# An antibody Fv against a DUF2812 domain-containing protein

A tyrosine stands out from a loop near the N-terminus of the target, a DUF2812 domain-containing protein. With the isoleucine beside it, it offers a hydrophobic foothold in a site otherwise rich in charged residues.

Target sequence: MNDIVFTLEFDDIYSNDRANKYLQKGWKLLHVGTKLVNSDEPADYETSYVVGANAEQYAEYQKEQEKIKSVEQDIEDWFDNN

Starting Fv: VH: QVQLVQSGAEVKKPGASVKVSCKASGYDFDIFTIHWVRQAPGQGLEWMGYIVVFLGTTKYNEKFKGKATMTSDTSASTAYMELSSLRSDDTAVYYCARISLRNNTVIAYWGQGTTVTVSS VL: DIVMTQSPSTLSASVGDRVTITCKASQSISKYLAWYQQKPGKAPKLLISDASTLQSGVPSRFSGSGSGTEFTLTISSLQPDDFATYFCQQDNSLPLTFGQGTKLEIK

Modelled complex:
């Protein structure tokens, strides 16, 4: 039985580093592929990673995202004062 | 309050080394990647590399491989950049910067800069 | 390496003017372009990401447009606080690269 309840896909120039962050947190590597991210000449390809979280890991992720939202509001105040 | 506070100005002779610190506060230090960017006097900005704080892994602009070494100390919430074998053309302001809060992509929040002057 | 070329290098303008700064990439960078403002002795400040996304807290007189190889930063009605140097920067490919800057001066 699959206990994955949430997935993230990374397909930008930082994709390997971002995937490795979650792999170190115990998320599962679900997919690795090559994705066309810019069709201009020359064509631009990036490695695509999909990682999956169980319920506990997803709950941690949600707390992290709320922490990030809180910090983002403080930074908006910083810009206004500086 | 989110802040990146860098160590003070340095004056060095050619051949010496320097280690610039970048202390983060107001957020969980290991969530975000730290970039280093330099600006020579009267010049534009030049990207040096980044460190993924959580992993301790780095990517360098090839121009600075062997010149720059980026490290971090999570217990001190501090990133470091060491420059070795200094030359006069290493004279610049060196910035640390944190990426965007939402996607780890754009350089968004900058330290105040550290001036390193290399002269005989 | 992707070369970012800004024009003009220096721009003289008066309060209230509409100003436009251009950034050209040596190859397509899709929409992956940021604009920064830098005042003397200060660190750069992010204004715009992804070519046109205005950062929170940045005045609405700033706008960005473009995709591919040509991008513009526009200030619709110049204010005294806007006299600074402006840089574009691409994050489509490593190494990240910056334009050489445009110094916006009071006329």
């Amino acid at each position: 039985m699959n206990d994955i309840v949430f997935t993230l896909e990374f397909d930008d120039i930082y994709s390997n580093d971002r995937a490795n962050k979650y792999l170190q947190k115990g998320w599962k590597l679900l997919h690795v592929g090559t994705k066309l991210v810019n069709s201009d000449e020359p064509a631009d390809y990036e490695t695509s990673y999909v990682v999956g979280a169980n319920a506990e890991q997803y709950a941690e992720y949600q707390k992290e995202q709320e922490k990030i939202k809180s910090v983002e509001q403080d930074i908006e105040d910083w810009f206004d004062n500086n | 309050q989110v802040q990146l506070v860098q160590s003070g100005a340095e004056v060095k002779k050619p051949g010496a080394s320097v280690k610039v610190s970048c202390k983060a506060s107001g957020y969980d230090f290991d969530i975000f990647t730290i970039h280093w960017v330099r600006q020579a006097p009267g010049q534009g900005l030049e990207w040096m590399g980044y460190i993924v704080v959580f992993l301790g892994t780095t990517k360098y602009n090839e121009k600075f491989k062997g010149k720059a070494t980026m490290t971090s100390d999570t217990s001190a919430s501090t990133a470091y950049m060491e420059l070795s074998s200094l030359r006069s053309d290493d004279t610049a302001v060196y910035y640390c910067a944190r990426i965007s809060l939402r996607n780890n992509t754009v350089i968004a929040y900058w330290g105040q800069g550290t001036t390193v002057t290399v002269s005989s | 390496d992707i070369v970012m070329t800004q024009s003009p290098s220096t721009l003289s303008a008066s309060v209230g003017d509409r100003v436009t700064i251009t950034c050209k990439a040596s190859q397509s960078i899709s929409k992956y372009l940021a604009w920064y403002q830098q005042k003397p002795g200060k660190a750069p400040k992010l204004l715009i990401s992804d070519a046109s996304t205005l950062q929170s807290g940045v005045p609405s007189r700033f706008s960005g447009s473009g995709s591919g190889t040509e991008f513009t930063l526009t200030i619709s009605s110049l204010q005294p606080d806007d006299f600074a140097t402006y840089f574009c920067q691409q994050d489509n490919s490593l190494p990240l690269t910056f334009g050489q800057g445009t110094k916006l001066e009071i006329k």

Numbering is sequential along each chain. Antibody residues carry the label VH or VL, and all others belong to the target. Every structure and outcome here is a computational prediction, untested by experiment. Each design adds one mutation to the running best, initially the starting Fv, and is compared with it.

## The CDR3 loops

VL Leu94Gln replaces a CDR-L3 leucine that rests against target Ile13. The design is predicted to bind far worse and is set aside. No reliable binding arrangement emerges, but a polar amide is probably a poor substitute for leucine beside an aliphatic side chain.

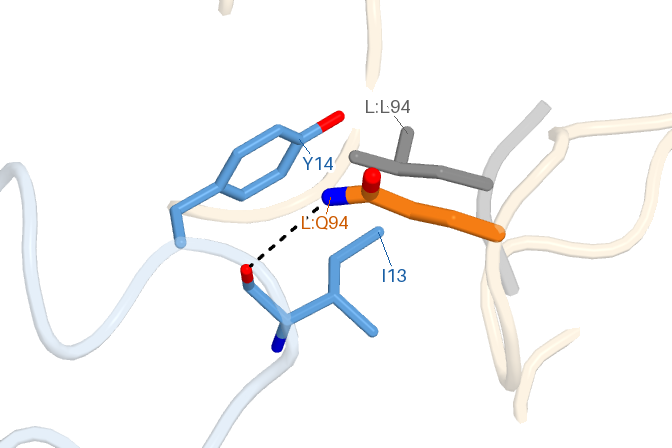
VL Leu94Gln is shown near Ile13 and Tyr14, with the old side chain gray, the new one orange and target residues blue. Each close-up shows one of several predicted models, with close polar atoms joined by dashes; the text follows the consensus of the predictions, so the two can differ.

In CDR-H3, VH Leu101Tyr changes a residue lying against Ile68, Val71 and Glu72 of the target's C-terminal helix. This design is predicted to bind more tightly and becomes the running best. Tyrosine keeps Ile68 and Glu72 as partners and exchanges Val71 for Lys69. Nearby, VH Phe32 gains contact with Glu72, while VH Tyr27 leaves Val71 and VH Asp28 loses its salt bridge to Lys67. The broad ring may suit a surface formed partly from the methylene groups of charged residues.

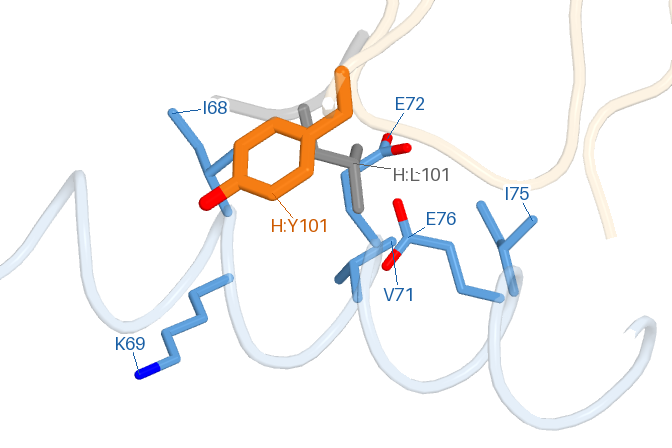
VH Leu101Tyr is shown with target Ile68, Lys69, Val71 and Glu72.

VH Tyr101Gln exchanges that ring, which covers Ile68, Lys69 and Glu72, for a flexible amide. Much weaker binding is predicted, and tyrosine stays. The complex cannot be modelled with confidence; hydrogen-bonding capacity alone seems unable to replace the ring's surface.

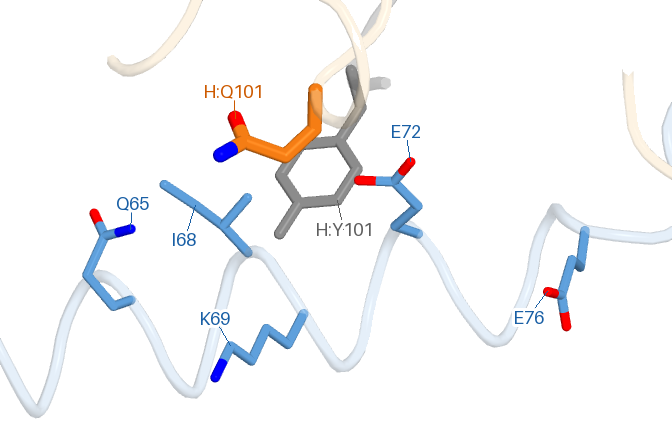
VH Tyr101Gln appears beside target Ile68, Lys69 and Glu72.

Further along the loop, VH Asn104Tyr alters a residue that touches Arg18 and hydrogen-bonds to it, partly through backbone. The design is predicted to bind about as well, and asparagine is retained. Tyrosine gives up the hydrogen bonds but lies against both Tyr14 and Arg18, so added packing may offset the loss.

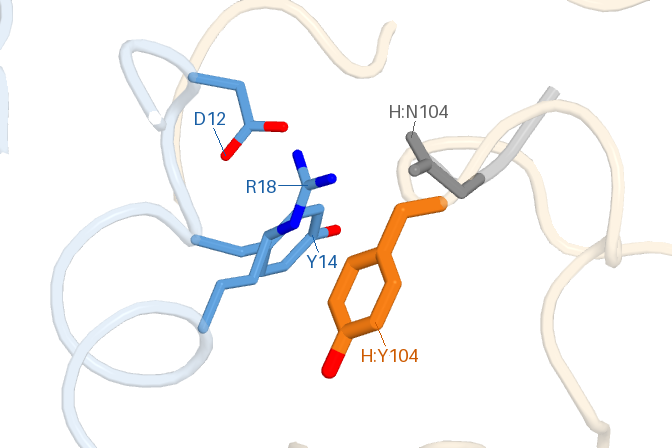
VH Asn104Tyr is drawn with target Asp12, Tyr14 and Arg18.

## The VH loops and the target helices

VH Thr57Ala trims a CDR-H2 residue that only grazes Asp17. The variant is predicted to bind worse and is dropped. Alanine remains just as marginal a contact, and VL Gly57 gains a backbone hydrogen bond to Asp80. These contacts do not explain the decline.

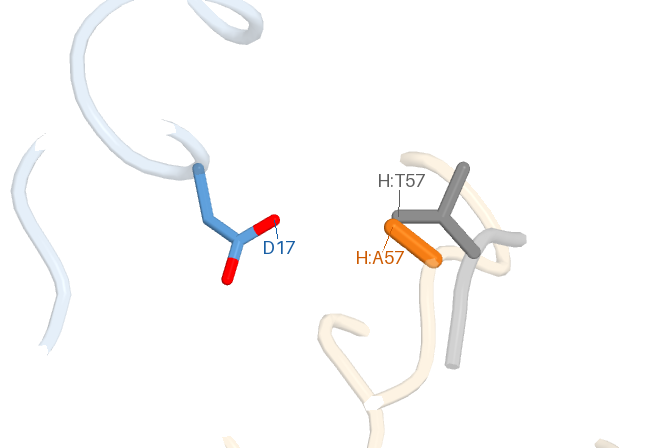
VH Thr57Ala is shown near target Asp17.

VH Tyr101Glu puts a carboxylate where the ring meets Ile68, Lys69 and Glu72. This design is predicted to bind far more weakly, so the running best stands. It yields no dependable pose. Repulsion from Glu72 could contribute, but neutral glutamine also fares badly, suggesting a broader mismatch with flexible polar side chains.

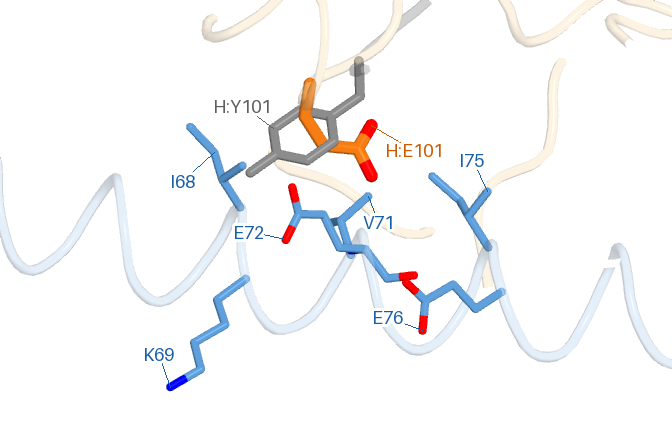
VH Tyr101Glu appears with target Ile68, Lys69, Glu72 and Glu76.

With VH Asn104Phe, a plain aromatic ring replaces the amide bonded to Arg18. The prediction is for far worse binding, and the mutation is discarded. The Fv shifts on the target, leaving phenylalanine only brushing Tyr14 and Arg18. Because tyrosine is tolerated, its hydroxyl may matter in these polar surroundings, although no specific bond to that group is seen.

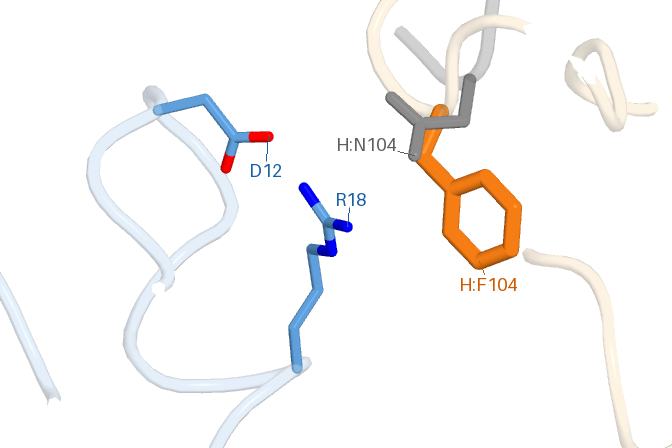
VH Asn104Phe is drawn beside target Asp12 and Arg18.

VH Gly26Leu adds a side chain in CDR-H1, at the fringe of Val71 and Ile75. The design is predicted to bind more weakly, and glycine is kept. Leucine still scarcely reaches either residue. VH Ile99 gains contact with Tyr14, but VH Phe32 loses Glu72, and VH Asp30 approaches the similarly charged Glu64. Replacing a flexible glycine may distort the loop.

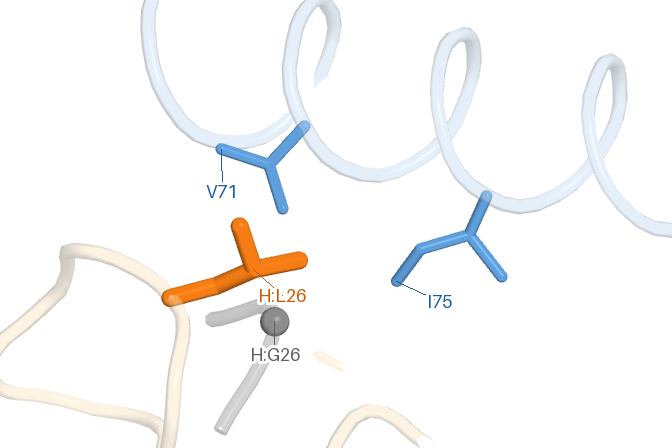
VH Gly26Leu is shown with target Val71 and Ile75.

VH Tyr101Ala cuts the side chain spanning Ile68, Lys69 and Glu72 back to a methyl group. Worse binding is predicted, so tyrosine remains. Alanine touches only Glu72, while VH Phe32 moves from Glu72 to Ile68 and VH Ile31 picks up Glu64. The penalty is smaller than with glutamine or glutamate, perhaps because alanine sacrifices packing without forcing an amide or acid against the helix.

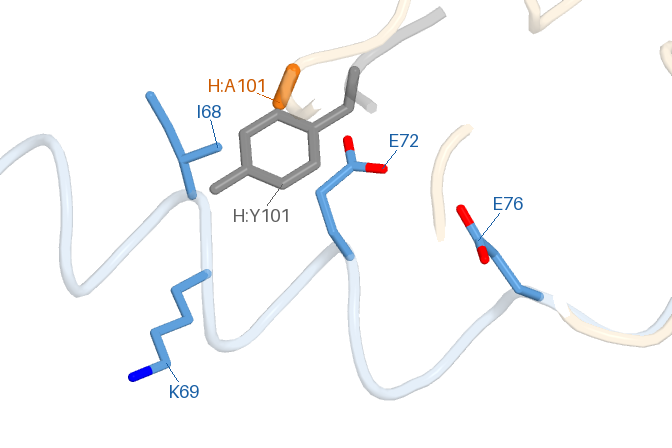
VH Tyr101Ala appears near target Ile68, Lys69 and Glu72.

## Around the target's tyrosine loop

VH Thr105Lys lengthens a CDR-H3 residue that sits against Asp12 and Tyr14. The design is predicted to bind better, and the mutation joins VH Leu101Tyr in the running best. Lysine lies against Ile13 and Tyr14, and VL Gly57 gains a backbone hydrogen bond to Asp80. The long methylene chain probably suits the hydrophobic pair. Its charge may also complement this acidic target, though no salt bridge from it is modelled.

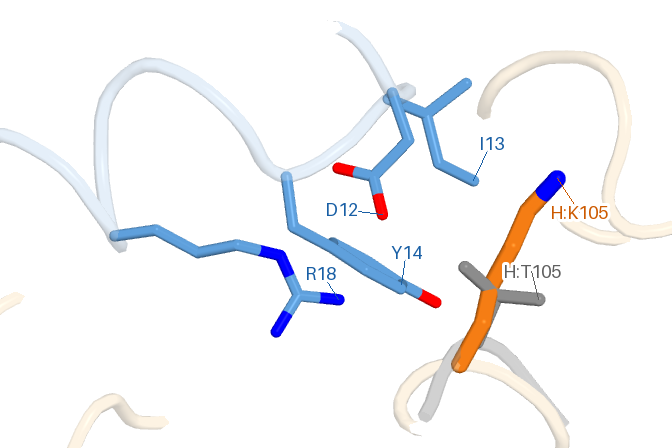
VH Thr105Lys is drawn with target Asp12, Ile13, Tyr14 and Arg18.

Next door, VH Asn104Ile substitutes a branched hydrocarbon for the hydrogen-bonding partner of Arg18. This variant is predicted to bind far worse and is not kept. Its placement on the target is uncertain. Like phenylalanine, isoleucine offers no polar group, and its branching may also strain the loop.

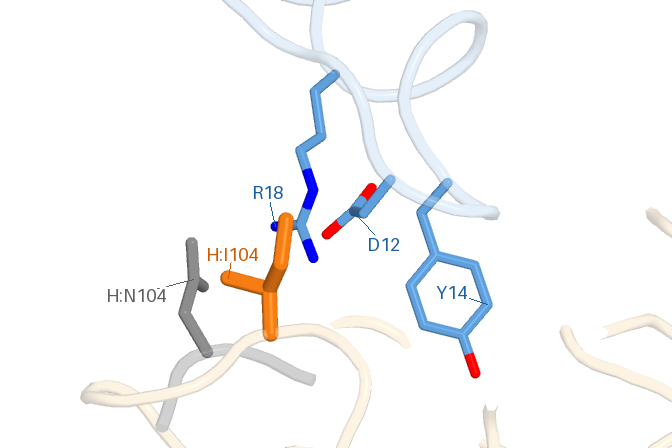
VH Asn104Ile is laid onto the earlier design's pose beside target Asp12, Tyr14 and Arg18.

VL Asp91Tyr enlarges a CDR-L3 residue that makes only glancing contact with Ile13. Binding is predicted to be much weaker, and aspartate stays. With no trustworthy pose, the cause is unclear: the ring might crowd neighbouring loops, or aspartate might support their shape.

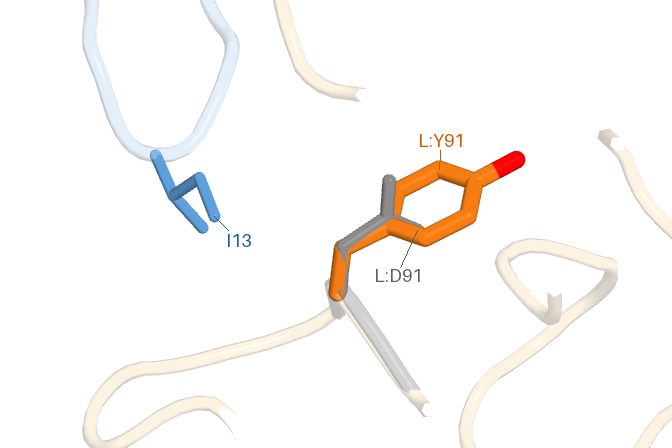
VL Asp91Tyr is overlaid on the earlier design's pose near target Ile13.

## The CDR1 loops and neighbouring CDR-H3

In CDR-L1, VL Ser28Tyr replaces a serine that touches and hydrogen-bonds to Asp40. Predicted binding is essentially unchanged, so serine is retained. Tyrosine instead bonds to Asn38 and leans on Pro42 and Asp44, apparently an even trade along the same target loop.

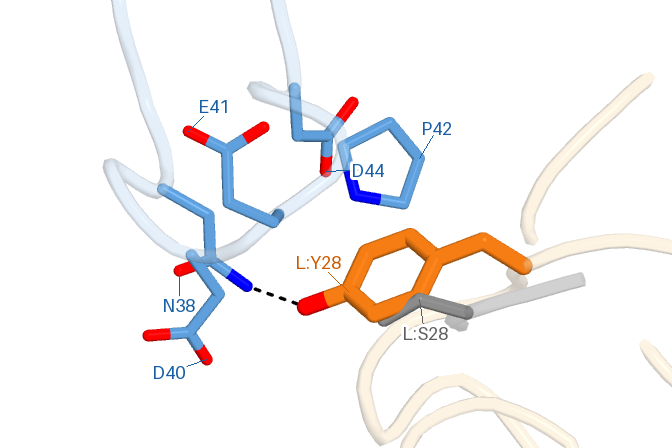
VL Ser28Tyr is shown with target Asn38, Asp40, Pro42 and Asp44.

VH Phe32Arg introduces a positive charge where a CDR-H1 ring rests on Glu72. The design is predicted to bind far more weakly and is set aside. Although arginine could in principle pair with glutamate, no convincing complex results. The ring probably supplies a shape and nonpolar surface that charge cannot replace.

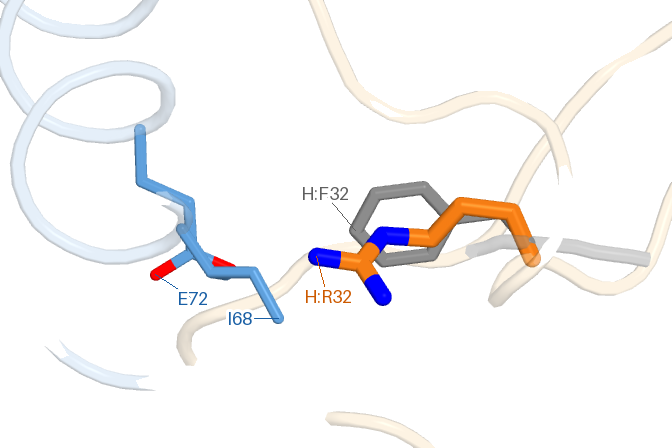
VH Phe32Arg appears beside target Ile68 and Glu72.

VL Ile29His changes a CDR-L1 residue just within reach of Asn38. It is predicted to bind about equally well and is not carried forward. Histidine stays peripheral. Elsewhere, VH His35 hydrogen-bonds to Tyr14, and VH Lys105 gains contact with Asp12 and a backbone hydrogen bond to Tyr14, while VH Tyr50 loses its packing against Asp17. These changes may roughly cancel.

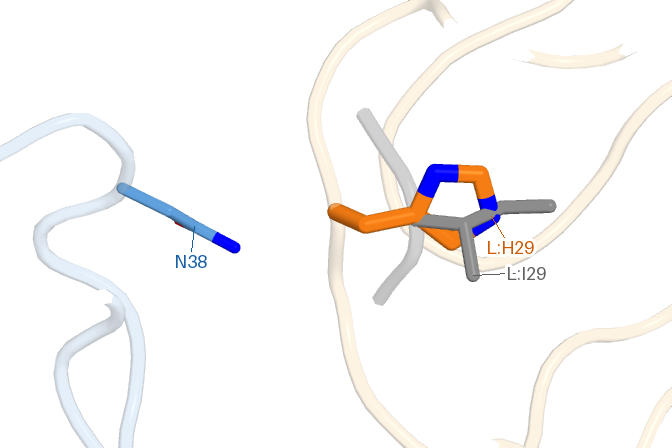
VL Ile29His is drawn near target Asn38.

VH Asn104Phe, now beside VH Lys105, again removes the asparagine bonded to Arg18. The design is predicted to bind far worse, leaving the running best unchanged. This time no well-defined pose is found. The apparent need for a polar group holds with either threonine or lysine as neighbour.

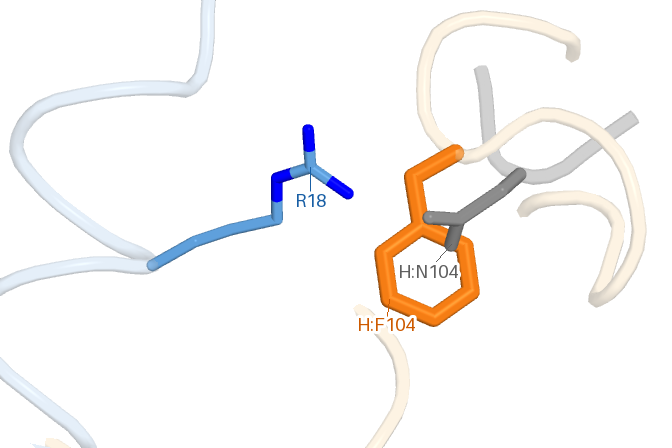
VH Asn104Phe is shown beside target Arg18.

## The whole interface

The best design overall is VH Leu101Tyr/Thr105Lys. It is predicted to bind far better than the starting Fv, with moderate confidence in the modelled interface.

Final Fv: VH: QVQLVQSGAEVKKPGASVKVSCKASGYDFDIFTIHWVRQAPGQGLEWMGYIVVFLGTTKYNEKFKGKATMTSDTSASTAYMELSSLRSDDTAVYYCARISYRNNKVIAYWGQGTTVTVSS VL: DIVMTQSPSTLSASVGDRVTITCKASQSISKYLAWYQQKPGKAPKLLISDASTLQSGVPSRFSGSGSGTEFTLTISSLQPDDFATYFCQQDNSLPLTFGQGTKLEIK

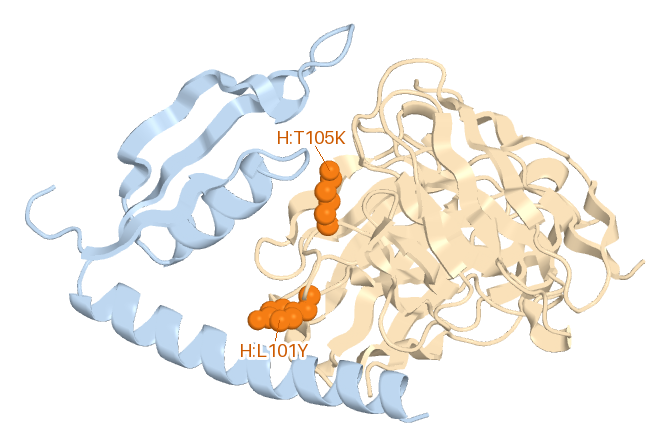
The final complex shows the target in pale blue and the Fv in pale orange, with the VH Leu101Tyr/Thr105Lys side chains as orange spheres.

Along the target's C-terminal helix, the predictions favor aromatic surfaces: VH Tyr101 across Ile68, Lys69 and Glu72, and VH Phe32 against Glu72. At Ile13 and Tyr14 they favor aliphatic packing from VL Leu94 and the long chain of VH Lys105. Facing Arg18, they favor asparagine at VH position 104, with tyrosine tolerated.

Other modelled contacts come from positions that are not varied. VH Arg98 and VH Arg102 form salt bridges with Glu72 and Glu76, respectively, VH Tyr50 hydrogen-bonds to Asp17, and VH Phe54 and VH Leu55 cover Lys21 and Gln24.

VL positions 28 and 29 accept the alternatives tried without predicted gain. The models argue against glutamine, glutamate or alanine at VH 101, purely hydrophobic side chains at VH 104, arginine at VH 32 and glutamine at VL 94. They also favor keeping VH Gly26, VH Thr57 and VL Asp91, since even a residue that hardly meets the target can be costly to replace.